# Shaping a nanobody against a mycobacterial glyoxalase

A tryptophan on a loop is the landmark of this site on the glyoxalase from Mycobacterium sp. Root135. Hydrophobic residues lie nearby, along with strands that carry arginines and a tyrosine. Our binder is a 125-residue nanobody. Every structure here, and every rise, fall or tie in affinity, is a computational estimate rather than a measurement.

Target: MTDQLITSIQCVAVPVADQDRTKALFEEIGFTTTMDTELQPGFRWIELAAPAGHASIVEVLTGQELPTGVDTGIRLLTRDPRPATRDARAALAAKGLDVGEHLGWESVPLMFSFRDFDGNRLYVSQHG

Starting nanobody: EVQLVESGGGLVEAGGSLRLSCVASGLTGIIEIMAWFRQVPGQEREFVSHINVFGGSTYYADSVKGRFTISRDNAKNAMYLQMNELKPDDTAVYYCAAIIHDPRATSNDVFKDFWGQGTQVTVSS

This is the structural model for those sequences.
Amino acid sequence: MTDQLITSIQCVAVPVADQDRTKALFEEIGFTTTMDTELQPGFRWIELAAPAGHASIVEVLTGQELPTGVDTGIRLLTRDPRPATRDARAALAAKGLDVGEHLGWESVPLMFSFRDFDGNRLYVSQHG
Amino acid sequence: EVQLVESGGGLVEAGGSLRLSCVASGLTGIIEIMAWFRQVPGQEREFVSHINVFGGSTYYADSVKGRFTISRDNAKNAMYLQMNELKPDDTAVYYCAAIIHDPRATSNDVFKDFWGQGTQVTVSS
């Protein structure tokens, strides 16, 4: 049995132009802010934990090294089957975000993608 | 272009077994889910089983639990349905289906479904 050198992902970064706006969005869909502090002048660190939380999202202010509008590859899971996923999609759409059609067959998890306020793509799937 | 090709159907006596295969080709993206559905003429298509490629979780309709087993060979983009203890009520055209994610899509409609042409399974009493 080989010990693992890496045990988990602590966090992933999302580049944003307005940290307060995206913080509010993530809080609305179930994340909890676990850190919101200015580590040095002009550098505000916001860390958001998922409710079932093994990994956190870190909001970083966009700059030359981290462009916005990227496909982050981040896949968020909803609880409960189809209603939770539909409710999440509706909440994101109600904020005016670009939300894709959800796809799923009866008895198969629903999934969709969306772009946040900065055009970053994220994905949502229901728990199977 | 994405193609799903089923094989392994045929005529079998009640209590017998068949193994269906579905091979995906022409992929333009990442397979998220593969599934089996079945249909009897004049009836709606019925879910049979699916497998989540991410994590490997499997799910079955109640009517086939304990008798059917879905599996996948990720290296071959192939999915299988082992059907044991077949009953006449299992007679149907079986369809392979997949949800495929195109990570390079510019719109948020990144998931698309694809369906095979079907393979006939006939279970005689």
């Amino acid at each position: 049995m080989t010990d693992q050198l890496i045990t988990s992902i602590q966090c992933v970064a999302v580049p944003v132009a307005d940290q307060d706006r995206t913080k509010a969005l993530f809080e609305e869909i179930g994340f909890t802010t676990t850190m919101d502090t200015e580590l040095q002048p002009g550098f505000r660190w916001i860390e958001l934990a998922a409710p079932a939380g093994h990994a956190s999202i870190v909001e970083v202010l966009t700059g030359q090294e981290l462009p916005t509008g990227v496909d982050t590859g981040i896949r968020l899971l909803t609880r409960d089957p189809r209603p939770a996923t539909r409710d999440a999609r509706a909440a994101l759409a109600a904020k005016g975000l670009d939300v894709g059609e959800h796809l799923g067959w009866e008895s198969v998890p629903l999934m969709f993608s969306f772009r946040d306020f900065d055009g970053n793509r994220l994905y949502v799937s229901q728990h199977g | 272009e994405v193609q799903l090709v089923e094989s392994g159907g045929g005529l079998v006596e009640a209590g017998g077994s068949l193994r269906l295969s579905c091979v995906a080709s022409g992929l333009t993206g990442i397979i998220e889910i593969m599934a089996w559905f079945r249909q009897v003429p004049g009836q709606e298509r019925e879910f049979v089983s699916h497998i989540n490629v991410f994590g490997g979780s499997t799910y079955y309709a109640d009517s086939v639990k304990g008798r059917f087993t879905i599996s996948r060979d990720n290296a071959k983009n192939a999915m299988y349905l082992q059907m044991n203890e077949l009953k006449p009520d299992d007679t149907a055209v079986y369809y392979c289906a997949a949800i495929i994610h195109d990570p390079r899509a510019t719109s948020n409609d990144v998931f698309k479904d694809f369906w095979g042409q079907g393979t006939q399974v006939t279970v005689s009493s």

Numbering runs sequentially along each chain, without an antibody scheme. At the start, the binder's A35, F37, A97, I99, D113 and W115 surround that tryptophan, target W105, while CDR3 also reaches target R121 and Y123. Substitutions always refer to the binder. Each mutant is built on, and compared with, the best design so far, called the incumbent.

## 1. H101W + D113V

H101W + D113V brings a predicted decline in affinity from the incumbent. In CDR3, H101 hydrogen bonds to target R75 and Y123, and D113 to target W105. Tryptophan adds bulk and valine cannot make a side-chain hydrogen bond, but the mutant yields no reliable structure in which to check either effect.

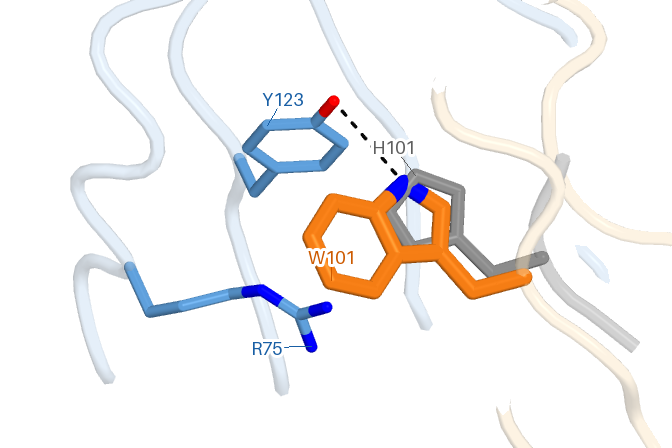
H101W beside target R75 and Y123, with the old side chain gray, the new one orange and target residues blue. Here and below, any dashes link polar atoms that lie close in one sampled model; the text counts only contacts that most of the models share.

## 2. H101L + N108S

With H101L + N108S, the binder is predicted to grip the target better. L101 gives up the histidine's hydrogen bonds but still lies against target Y123. Further along CDR3, S108 keeps hydrogen bonds to target D98 and, through its backbone, S113, while shedding the asparagine's link to target R121.

Binder I99 now reaches target M111, and binder V110 reaches target S113. Closer hydrophobic packing may outweigh the lost polar bonds. This mutant becomes the incumbent.

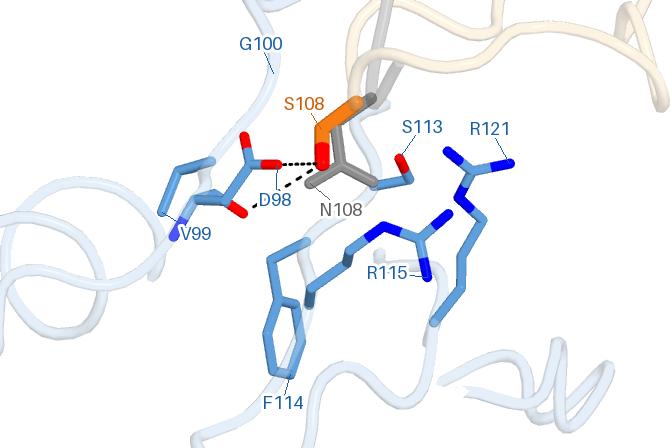
N108S amid target D98, S113, F114 and R121.

## 3. D109Q + D113Q

D109Q + D113Q, set against the incumbent, comes out weaker in the prediction. Both CDR3 glutamines preserve the aspartates' hydrogen bonds, Q109 to the backbone of target E101 and Q113 to target W105. Q113 even adds contact with target L103, though binder I99 loses target M111. These small shifts do not clearly explain the decline, and the incumbent stays.

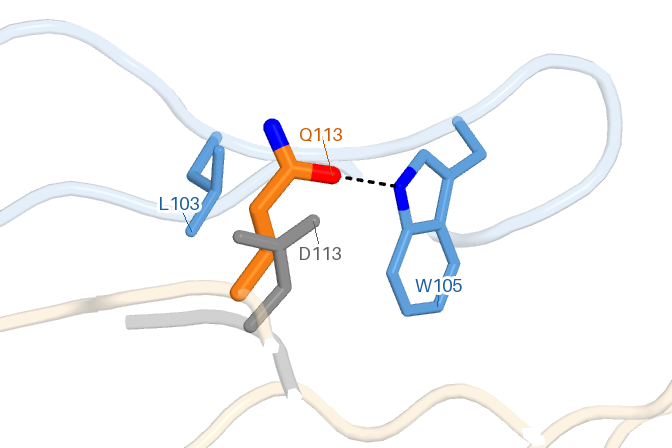
D113Q beside target L103 and W105.

## 4. I33R + T106R + D113G

The binder bearing I33R + T106R + D113G is modelled to engage the target more tightly than the incumbent does. In CDR1, I33 rests against target V108, P109 and M111. Arginine keeps the M111 contact and adds a hydrogen bond to the backbone of target G128, as its long stem and polar tip allow.

In CDR3, R106 only grazes target R115 and R121, as the threonine does. G113 gives up the hydrogen bond to target W105, so a gain is possible without it. We cannot divide the credit, and all three substitutions carry forward.

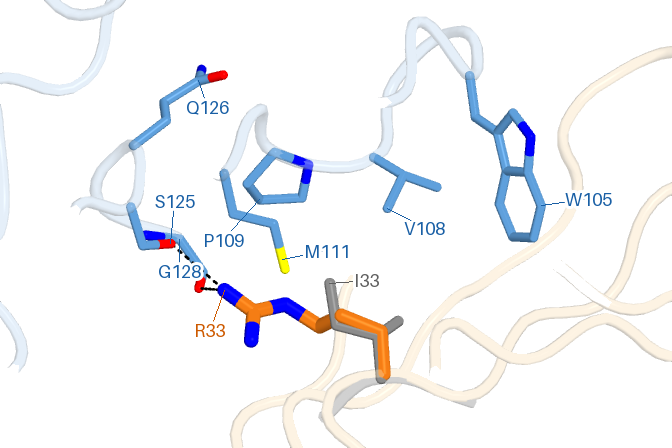
I33R among target V108, P109, M111 and G128.

## 5. F54R + K112S + G113F

As a result of F54R + K112S + G113F, predicted affinity is lost. In CDR2, F54 lies against target R75, and arginine there brings like charges together, a plausible penalty. S112, like the lysine, hardly reaches target L103. F113 adds packing against target L103 and W105, but binder F37 loses target V108 and binder S108 loses target V99. The incumbent stands.

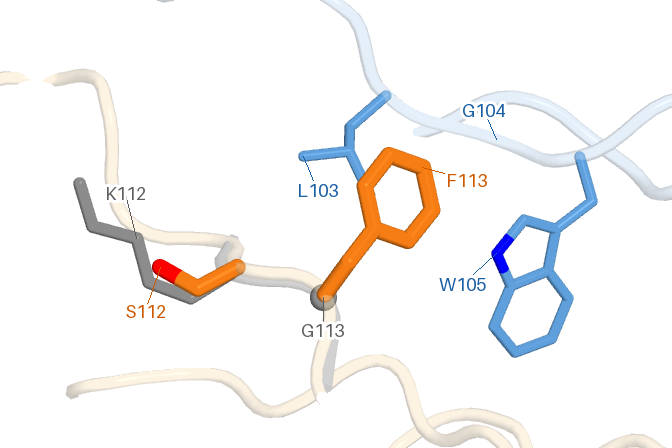
G113F and K112S near target L103, G104 and W105.

## 6. R33S + F111L

Put simply, R33S + F111L is expected to make the binder stick far less tightly. Serine is too short to keep the arginine's hold on target M111 and G128. In CDR3, F111 spans target M111, F112 and Y123, whereas leucine retains only M111. The binder's framework residues F37 and F47 also lose target V108. Shrinking two well-placed side chains probably hollows out the interface, and neither change is kept.

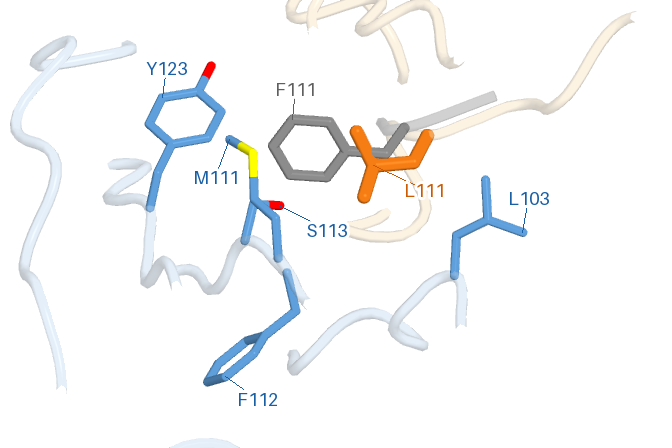
F111L facing target M111, F112 and Y123.

## 7. S107T + D109R

For S107T + D109R, the computed affinity falls below the incumbent's. T107 keeps the serine's backbone hydrogen bond to target R121. R109 trades a hydrogen bond to the backbone of target E101 for a salt bridge with its side chain. Pairing opposite charges looks attractive, but a surface salt bridge may not repay the cost of displacing water. The branched threonine could also be responsible. We keep the incumbent.

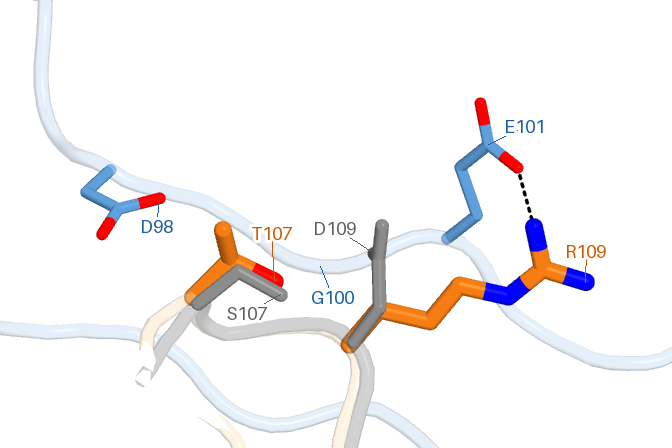
D109R and S107T near target D98, G100 and E101.

## 8. L101I + P103G

With L101I + P103G, the predicted grip is about the same. Isoleucine meets target Y123 as leucine does, suggesting that either shape can serve. P103 in CDR3 only brushes target R121, so glycine has little contact to lose. Elsewhere, binder F111 gains target L103 while binder V110 loses target Y123. The tie leaves the incumbent in place.

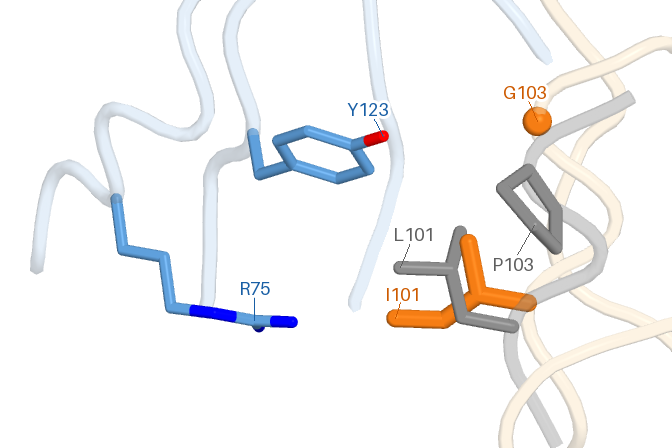
L101I and P103G, shown with target R75 and Y123.

## 9. G55D + K112L

G55D + K112L is computed to be stronger than the incumbent. Position 55 in CDR2 makes no lasting target contact before or after, and position 112 in CDR3 stays at the fringe of target L103. Binder S108 even loses a hydrogen bond to the backbone of target D98.

The contacts do not explain this gain. Both substitutions lower the net charge and may alter loop shape, but either explanation is conjecture. The pair joins the incumbent.

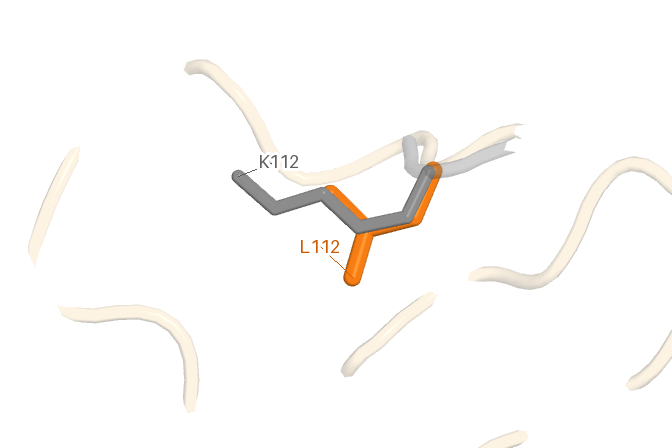
K112L, with no target residue close enough to be drawn.

## 10. H50Y + A97R

The binder bearing H50Y + A97R is predicted to engage the target far less tightly than the incumbent. Y50 in CDR2 still meets target V108 and P109, and R97 in CDR3 still meets target W105. However, binder F47 loses its packing and backbone hydrogen bond with target E106, and binder R33 loses its bond to target G128. The larger side chains may push the tryptophan's loop out of position. Both are dropped.

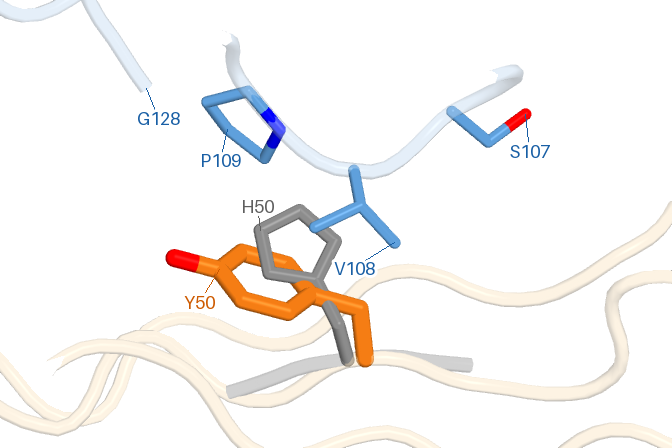
H50Y beside target S107, V108, P109 and G128.

## 11. S107P + G113Y

S107P + G113Y costs a great deal of predicted affinity, and no trustworthy bound structure emerges. Binder S107 hydrogen bonds to target R121 through its backbone, which proline could distort. Tyrosine adds a large ring where G113 just skims target L103 and W105. Either could disturb CDR3, and the incumbent is retained.

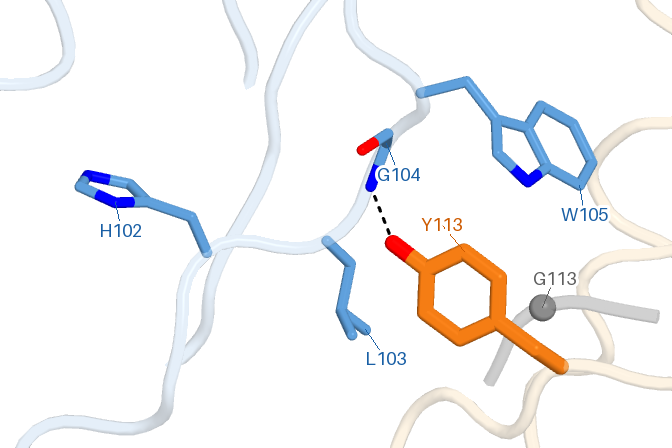
G113Y near target H102, L103, G104 and W105.

## 12. R33I + G113S

Put simply, R33I + G113S loosens the modelled hold on the target. Restoring isoleucine recovers contact with target P109 but forfeits the hydrogen bond to target G128. Binder N52 loses its own bond to G128, and binder F47 loses target E106. S113 adds contact with target W105, without a net benefit. The result supports keeping R33 and G113 but does not separate their roles.

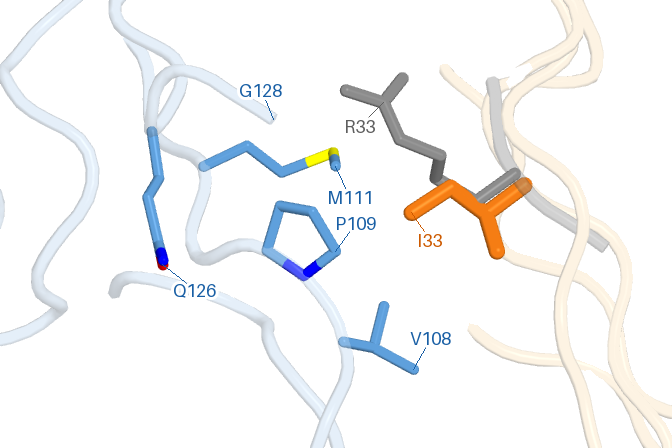
R33I among target V108, P109, M111 and G128.

## 13. H50D + I99F + F111I

H50D + I99F + F111I produces a steep decline in computed affinity, with no dependable structure, so we reason from the incumbent, which stays. Aspartate puts a charge where H50 meets the nonpolar target V108 and P109. Phenylalanine enlarges I99, already fitted among target L103, W105 and M111. Isoleucine removes the F111 ring that reaches target F112 and Y123. Any of these could spoil the fit.

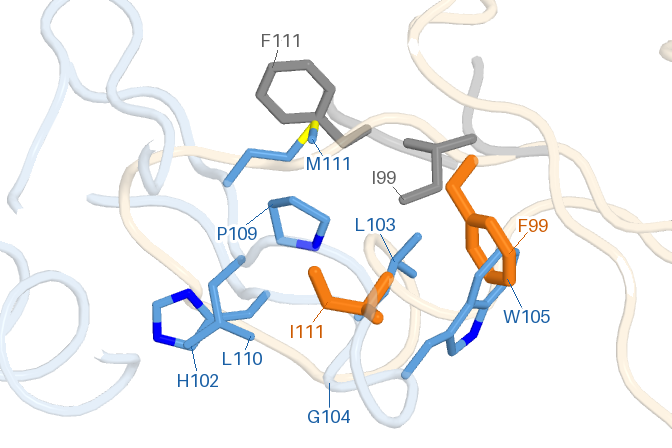
F111I and I99F, laid onto the incumbent's pose, near target L103, W105 and M111.

## 14. A35G + I99M + L112R

With A35G + I99M + L112R, the binder is expected to grip the target less well. G35 in CDR1 gives up a faint contact with target V108, and R112 remains peripheral to target L103. M99 keeps target L103 and W105 and adds G104 and V108, but loses M111. A flexible methionine may fill this space less snugly than isoleucine, though the other substitutions could matter too. None carries forward.

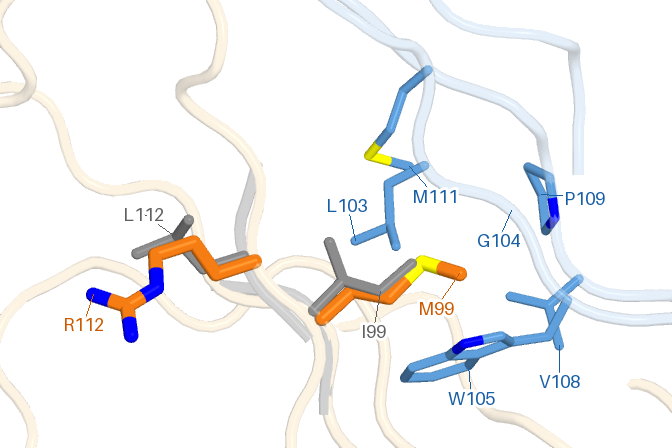
I99M and L112R, shown with target L103, W105, V108 and M111.

## 15. R33M + L101V

Compared with the incumbent, R33M + L101V gives weaker predicted binding. Methionine lies against target P109 and M111 but lacks the polar tip that bonds to target G128. Binder F37 also loses target W105, and binder F47 loses target E106. V101 still touches target Y123, with a smaller side chain. Length alone does not appear to replace arginine, although valine may share the blame. The incumbent holds.

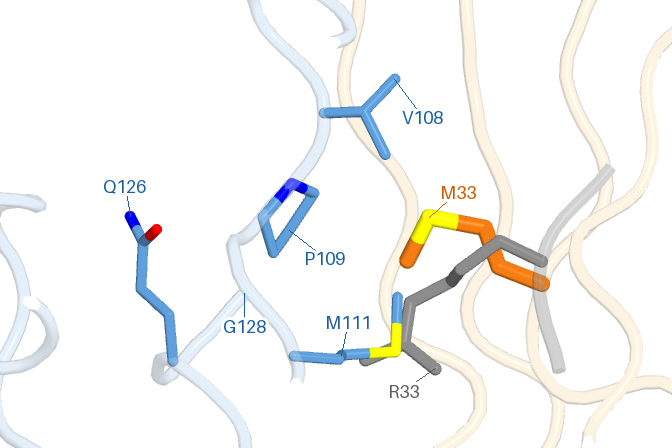
R33M near target V108, P109, M111 and G128.

## 16. E32Q + A98M + A105Y

The binder bearing E32Q + A98M + A105Y is modelled to engage the target much less tightly than the incumbent, and its placement is too uncertain to read. Glutamine removes the charge behind the salt bridge from CDR1's E32 to target R75. In CDR3, bulky residues replace A98, at the edge of target W105, and A105, whose backbone bonds to target R121. Lost charge pairing and crowding are both plausible, and the mutant is set aside.

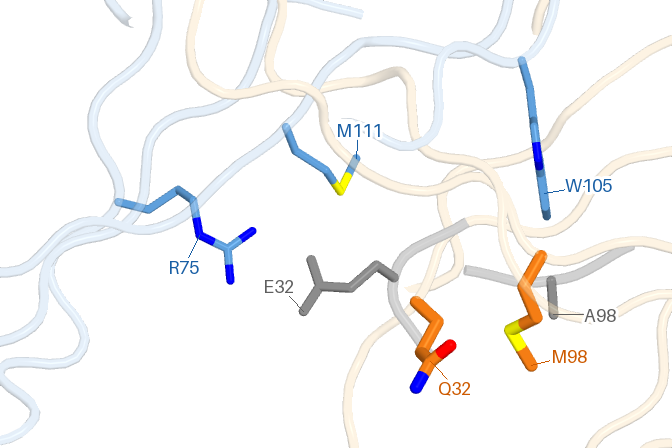
E32Q and A98M, laid onto the incumbent's pose, with target R75, W105 and M111.

## What the predictions favor

The best design is mutant 9, carrying I33R + G55D + H101L + T106R + N108S + K112L + D113G. Its predicted binding is far better than the start's, with moderate confidence in the modelled interface.

Final nanobody: EVQLVESGGGLVEAGGSLRLSCVASGLTGIIERMAWFRQVPGQEREFVSHINVFDGSTYYADSVKGRFTISRDNAKNAMYLQMNELKPDDTAVYYCAAIILDPRARSSDVFLGFWGQGTQVTVSS

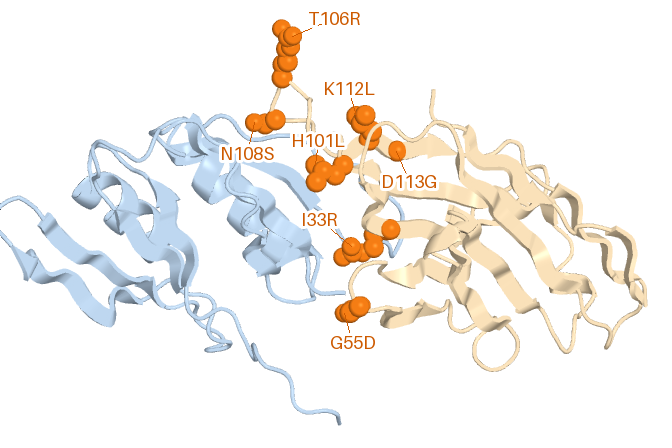
The final complex, with the target pale blue, the binder pale orange and side chains that differ from the start as orange spheres.

Every mutant combines substitutions, so preferences at single positions remain inferences. The predictions favor a closely fitted hydrophobic core. Binder F37, A97, I99 and W115 surround target W105, while F47 and H50 cover target V108. An aromatic ring at binder 111 spans target M111, F112 and Y123, and leucine or isoleucine at binder 101 also meets Y123.

Around this core, they favor binder E32 opposite target R75 and binder R33 reaching the backbone of target G128. In CDR3, they favor A105 and S107 offering backbone bonds to target R121, S108 by target D98, D109 by target E101, and glycine at 113.

The changes to avoid are those found in mutants with weaker predicted binding: extra bulk at binder 50, 97, 99 or 113, loss of the ring at 111 or the arginine at 33, proline at 107, and a positive charge facing target R75.